How does a binder grip a surface where greasy side chains lie beside charges and exposed backbone? This site on the bacterial small ribosomal subunit protein uS10 combines leucines, isoleucines and a methionine with a helix bearing aspartate and arginine. Covering the nonpolar groups is favorable, but polar groups buried along with them need partners to replace water.

The target sequence is: MAKQKIRIRLKAYDHKILDQSAEKIVDTAKRSGANVSGPIPLPTEKAVYTILRAVHKYKDSREQFEMRTHKRLIDILNPTPQTVDALMRLDLPSGVDIEIKL

The starting nanobody is: EVQLVESGGGLVQPGGSLRLSCAASGFIFSYAWMSWVRQAPGKGLEWIGRITLSGSADYNPSLQSLVTISRDNSKNTLYLQMNSLRAEDTATYYCARNKLLRAYILDYWGQGTTVTVSS

In silico complex, binder last:
Amino acid sequence: MAKQKIRIRLKAYDHKILDQSAEKIVDTAKRSGANVSGPIPLPTEKAVYTILRAVHKYKDSREQFEMRTHKRLIDILNPTPQTVDALMRLDLPSGVDIEIKL
Amino acid sequence: EVQLVESGGGLVQPGGSLRLSCAASGFIFSYAWMSWVRQAPGKGLEWIGRITLSGSADYNPSLQSLVTISRDNSKNTLYLQMNSLRAEDTATYYCARNKLLRAYILDYWGQGTTVTVSS
């Protein structure tokens, strides 16, 4: 237990929900007595999509839109069983993708 | 790789009792909430309950009087005790792991063990 680290990587298109989720995790872990590193912003991923319009074939038949994936990293150091139980009781929004390494 | 293997199923008479086991490997069992789920023949999945790291458990209210979930972290084993079994308790019983931060999602499942309650 003393050597254990929980690494949580959060991803979302909506940075507001992402930061709210990160705050919940950090606050919960700190209240349980664990040491927390982060949330650390990681590089934003950017994807540009081009789609063709299905109706009129105008000269502007193409549309581009941009999707940004915002990312945060949180390390929880020396978690206790109470820390893990508290984190399990959190239920983060479906718009946040969660990757966890123990 | 995560593995969950249920055992202890079989034929039991109405009114009888049975204890199922689930052997876990490939993850830190003592850091996981675990659930039991069952599926009667031709029916949908029915959630039985889950157990926390400390050993406290929450149950489906309709089954609460019939079942007890426990765990032995030293053996990486989850248990389901069933009492006063009835024909409608005939089902395949699965153990599953609750996903951290999305505890209503069960991300890994065992193959199941079949319990038949019949005279």

All structures and binding effects here are computed, not measured. Numbering runs sequentially along each chain, without an antibody scheme. Each candidate makes substitutions in the incumbent, the best nanobody so far.

What follows from T52V, K99E and L101V together? Binder T52 in CDR2 grazes target D85 and R89, and K99 in CDR3 grazes target M88. Binder L101, also in CDR3, nestles among target I8, I25, L87, L90, L92 and I98, and pairs backbones with L92.

Prediction: The combination is predicted to weaken binding, and no reliable pose emerges. Valine may reach less of the hydrophobic patch, but its effect cannot be separated from the others.

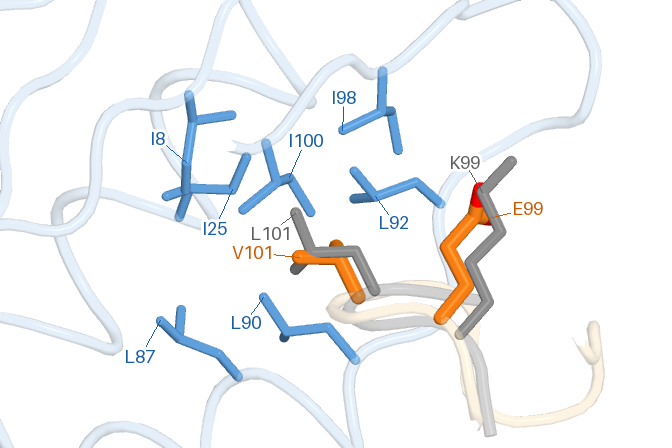
L101V and K99E near target I8, L87, L92 and I98, with old side chains gray, new ones orange and target residues blue. Here and below, any dashes link polar atoms that lie close in one sampled model; the discussion ignores those that don't recur across predictions.

What does A103Y do in CDR3, where the alanine rests against target M88?

Prediction: It is predicted to impair binding. The candidate has no dependable placement, though a phenol ring may simply need more room than a methyl group's position offers.

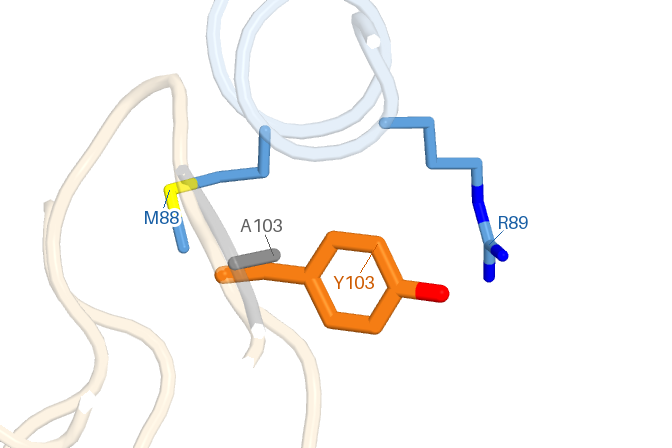
A103Y beside target M88 and R89.

How does L101T fare, given the leucine's contacts with the patch around target L87, L92 and I98?

Prediction: The predicted effect is strongly negative, with no settled pose. Threonine is shorter and carries a hydroxyl, probably a poor match for these nonpolar neighbors.

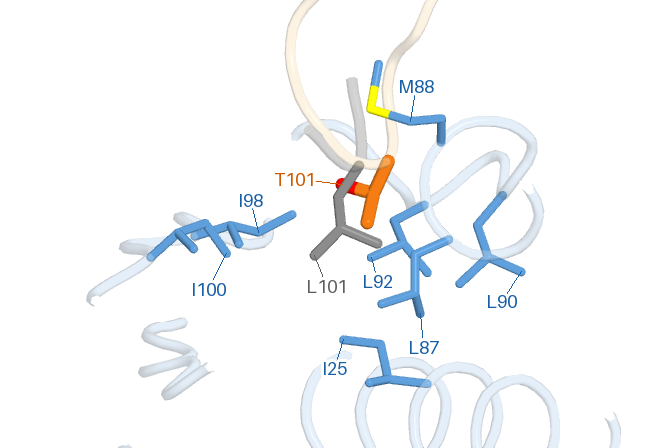
L101T among target I25, L87, L92 and I98.

What about Y31S, T52V and L53R? Binder Y31 in CDR1 touches target Q4, and binder T52 skims target D85 and R89. In CDR2, L53 lies against target P81 and V84, its backbone hydrogen-bonded to D85.

Prediction: They are predicted to destabilize the complex greatly, leaving its geometry uncertain. Losing an aromatic ring or crowding the helix with arginine could each contribute.

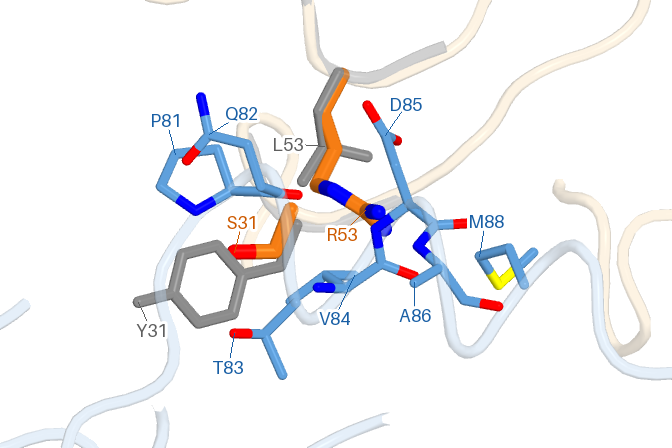
L53R and Y31S, overlaid on the earlier pose, near target P81, V84 and D85.

Does A103S, adding a hydroxyl to the alanine that touches target M88, make a difference?

Prediction: Predicted binding is essentially unchanged, and the starting design remains the incumbent. Serine keeps the contact and hydrogen-bonds to the backbone of target M88, while its own backbone bonds to target D91. These bonds may only repay the cost of shedding water.

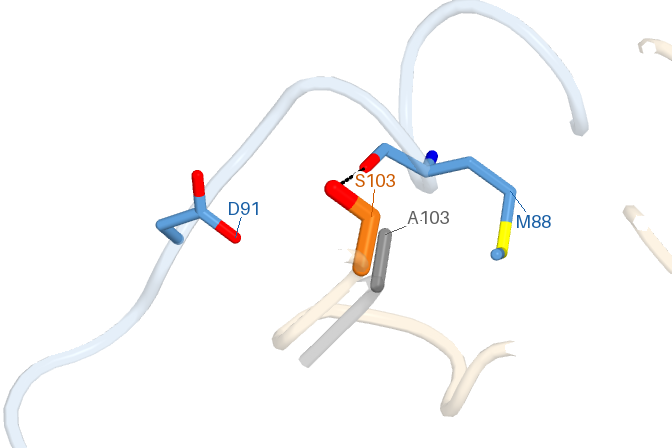
A103S with target M88 and D91.

What happens with L100Y in CDR3, where the leucine meets target L87, M88 and I100?

Prediction: The substitution is predicted to improve binding and is carried forward. Tyrosine keeps target M88 and I100 and trades L87 for L102, its broad ring perhaps covering this nonpolar surface better. The gain comes even though binder L101 loses target I25 and binder R102 loses target I98.

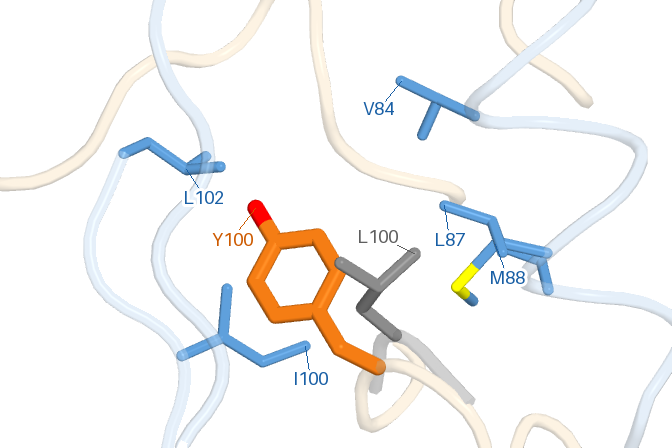
L100Y with target L87, M88, I100 and L102.

How does the new incumbent respond to W33V? This CDR1 tryptophan lies across target D85, M88 and R89 and hydrogen-bonds to D85.

Prediction: Binding is predicted to weaken sharply, and no credible pose is found. The likely reason is that valine supplies neither the indole's wide face nor its hydrogen-bond donor.

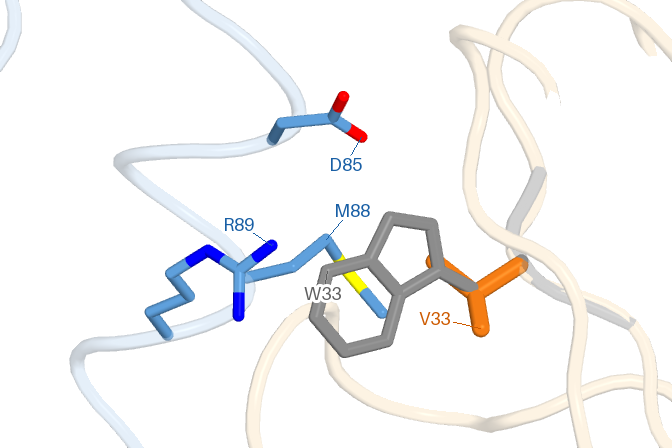
W33V, overlaid on the earlier pose, with target D85, M88 and R89.

And W33K, which puts a positive charge where tryptophan touches target D85, M88 and R89?

Prediction: This too is predicted to impair binding severely, with no trustworthy structure. Lysine could in principle pair with the aspartate, but it lacks a flat ring and may be repelled by the arginine.

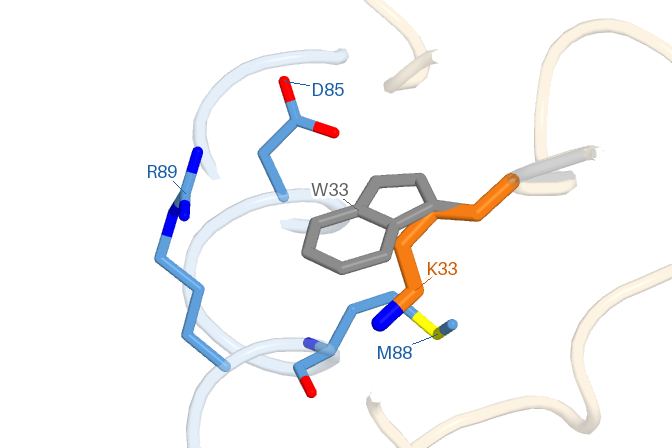
W33K, overlaid on the earlier pose, with target D85, M88 and R89.

What is the effect of R102M? This CDR3 arginine hydrogen-bonds to the backbone of target L92, P93 and V96 and touches S94.

Prediction: The predicted effect is about neutral, so arginine stays. Methionine gives up those bonds and leans on target I98, suggesting that nonpolar contact from a flexible chain can compensate.

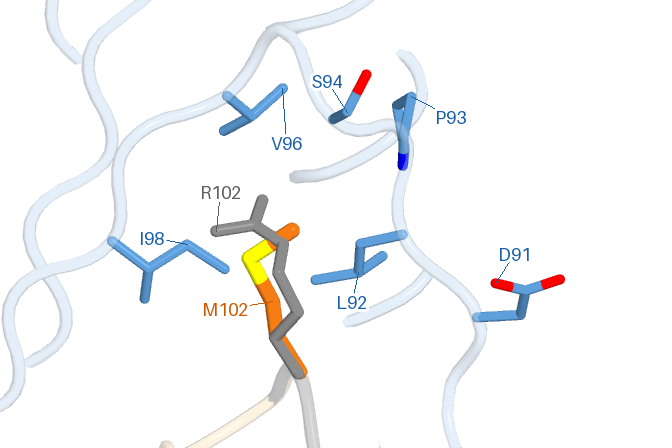
R102M near target L92, P93, V96 and I98.

What comes of combining Y31L, L53Y and R102F? Binder Y31 now touches target V84 and L102, binder L53 meets target P81, V84 and D85, and binder R102 bonds to the target's loop backbone.

Prediction: The trio is predicted to destabilize the complex markedly. Rigid rings might fit poorly at binder positions 53 or 102, but without a reliable pose or separate substitutions, the cause stays open.

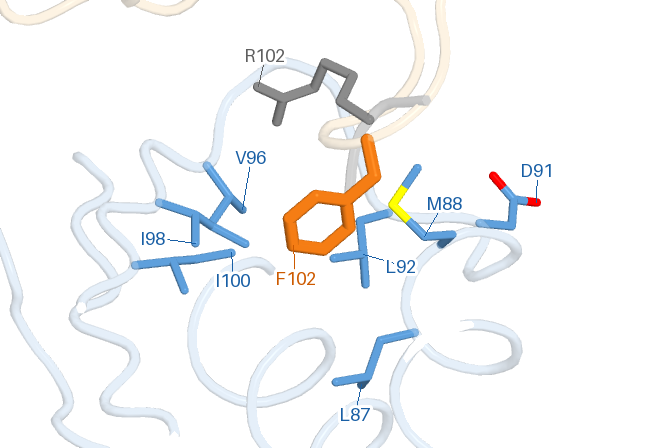
R102F near target D91, L92, V96 and I98.

How do Y31I, Y100S and Y104L fare together? Binder Y31 contacts target V84 and L102, binder Y100 covers target M88, I100 and L102, and Y104 in CDR3 brushes target D91.

Prediction: The predicted effect is large and negative, and the new contacts are uncertain. Removing these rings plausibly strips away packing surface, though no single substitution can be blamed.

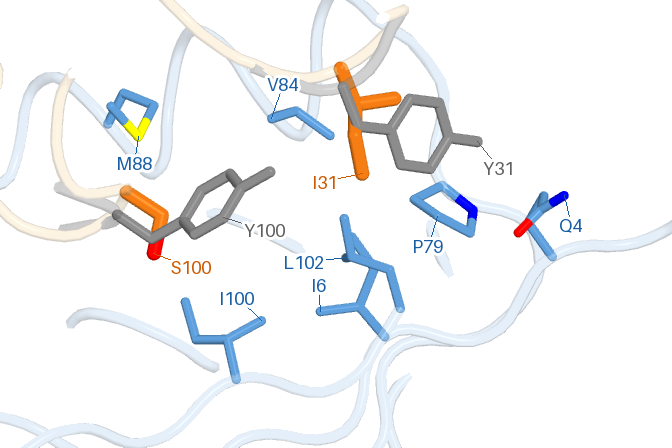
Y31I and Y100S, overlaid on the earlier pose, near target V84, M88, I100 and L102.

What does S54N do in CDR2, where the serine's backbone hydrogen-bonds to target D85?

Prediction: It is predicted to weaken binding. Asparagine only grazes target D85, and neighboring binder L53 exchanges its own backbone bond to that aspartate for simple contact. The larger side chain may shift the loop out of hydrogen-bonding alignment.

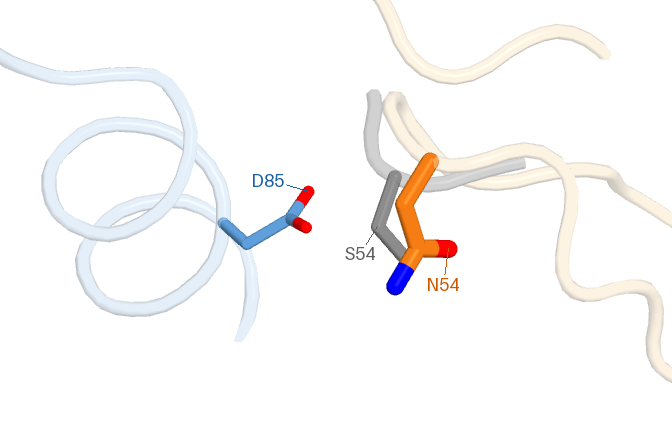
S54N beside target D85.

What does A103S do with binder Y100 in place, now that the alanine only skims target M88 and D91?

Prediction: Here it is predicted to impair binding greatly, and no pose is convincing. The contacts do not explain the contrast with its earlier neutrality. Perhaps L100Y seats the loop differently, leaving the hydroxyl without a partner.

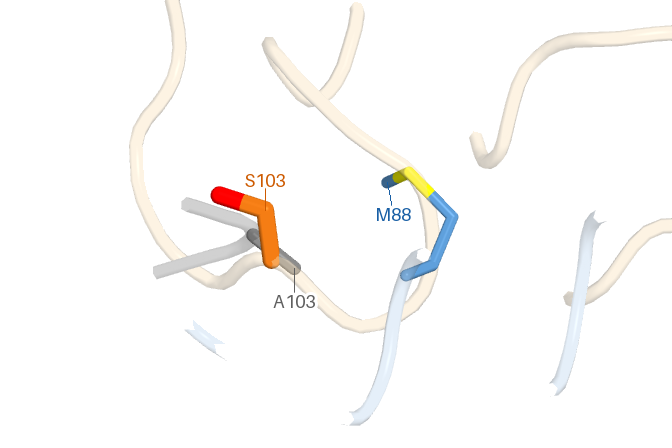
A103S, overlaid on the earlier pose, beside target M88.

What follows from L101E? The leucine currently contacts target I8, L87, L92, I98 and I100, with backbone-to-backbone bonds to D91 and L92.

Prediction: It is predicted to destabilize the complex severely, with no clear binding arrangement. Burying a carboxylate among hydrocarbons is probably costly, consistent with the threonine result.

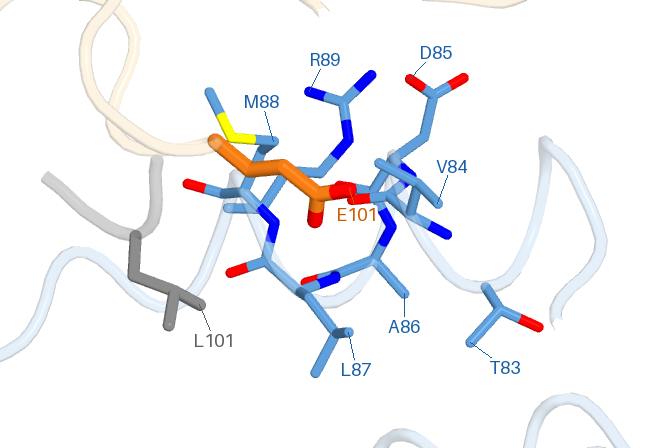
L101E, overlaid on the earlier pose, near target V84, L87 and M88.

What about L53T, L101I and Y104H? Binder L53 touches target P81 and V84 and bonds through its backbone to D85. Binder L101 occupies the hydrophobic patch, and binder Y104 lightly meets target D91.

Prediction: This candidate is predicted to strengthen binding greatly and becomes the incumbent. Binder T53 keeps the backbone bond and adds side-chain hydrogen bonds to target D85 and the backbone of P81. Binder I101 touches just target I98 and I100, binder H104 has no lasting contact, and binder Y31 gains target T80 and P81. Better anchoring on the helix is a plausible explanation, but no substitution is tested alone.

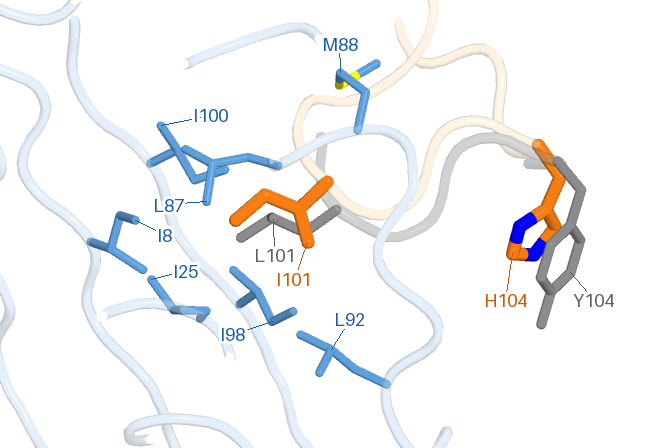
L101I and Y104H with target L87, L92, I98 and I100.

How does this incumbent take Y31N, S54I and Y100R? Binder Y31 hydrogen-bonds to the backbone of target P79 and lies against P79, T80, P81, V84 and L102. Binder S54 grazes target D85, and binder Y100 covers target M88, I100 and L102.

Prediction: Binding is predicted to weaken substantially, and the pose is unresolved. Replacing two well-packed rings with polar or charged groups may be responsible, although S54I could contribute.

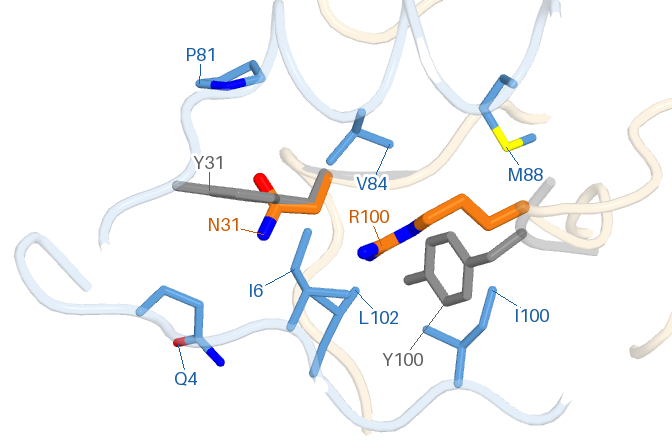
Y31N and Y100R, overlaid on the earlier pose, near target P81, V84, M88 and L102.

What happens with R102W, where arginine bonds to the backbone of target L92, P93 and V96 and now touches I98?

Prediction: The predicted effect is strongly negative. Tryptophan contacts target L92 and I98 but retains only the bond to L92. Elsewhere, binder T53 gains target V84, binder I101 gains target L92, and binder Y31 loses target T80. Since methionine is tolerated in an earlier incumbent without any of arginine's bonds, rigid bulk seems a likelier cause than lost bonds alone.

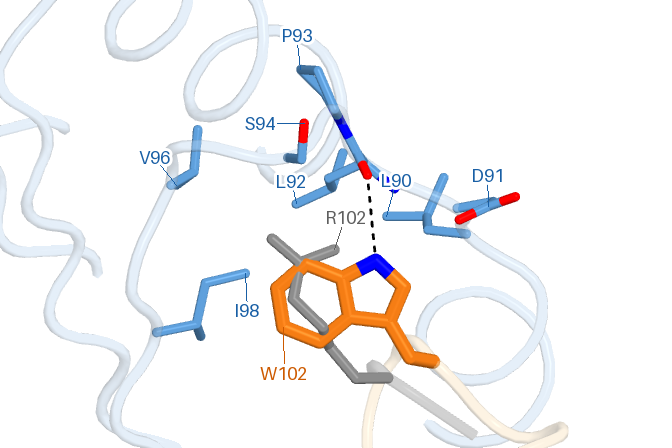
R102W near target L92, P93, V96 and I98.

The best design overall carries L53T, L100Y, L101I and Y104H. It is predicted to bind far better than the start, with moderate confidence in the modelled interface.

Its sequence is: EVQLVESGGGLVQPGGSLRLSCAASGFIFSYAWMSWVRQAPGKGLEWIGRITTSGSADYNPSLQSLVTISRDNSKNTLYLQMNSLRAEDTATYYCARNKYIRAHILDYWGQGTTVTVSS

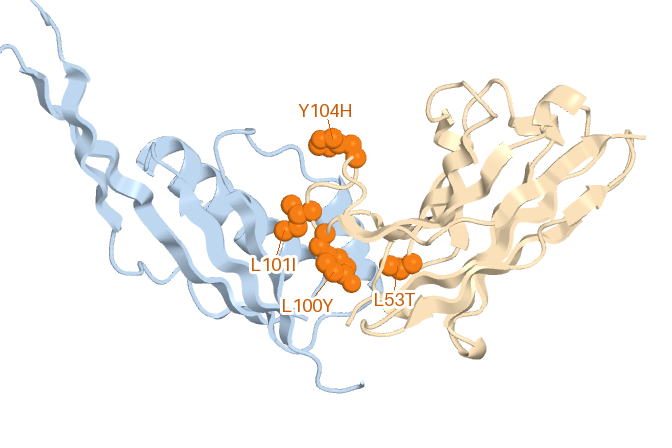
The final complex, with the target pale blue, the binder pale orange and side chains that differ from the start as orange spheres.

The predictions favor a binder that combines aromatic packing with well-placed hydrogen bonds. Along the target helix, they favor binder W33 across target D85, M88 and R89, binder Y31 near target P81, and small hydroxyl-bearing residues at binder positions 53 and 54 beside target D85. The evidence for positions 31 and 53 comes only from combined substitutions.

In CDR3, they favor tyrosine at 100, leucine or isoleucine at 101, a long flexible chain such as arginine or methionine at 102, and alanine at 103. They disfavor losing the indole at 33, polarity or charge at 101, and bulky rings at 102 or 103. Even serine at 103, neutral in one setting, is predicted to be costly once a nearby residue changes.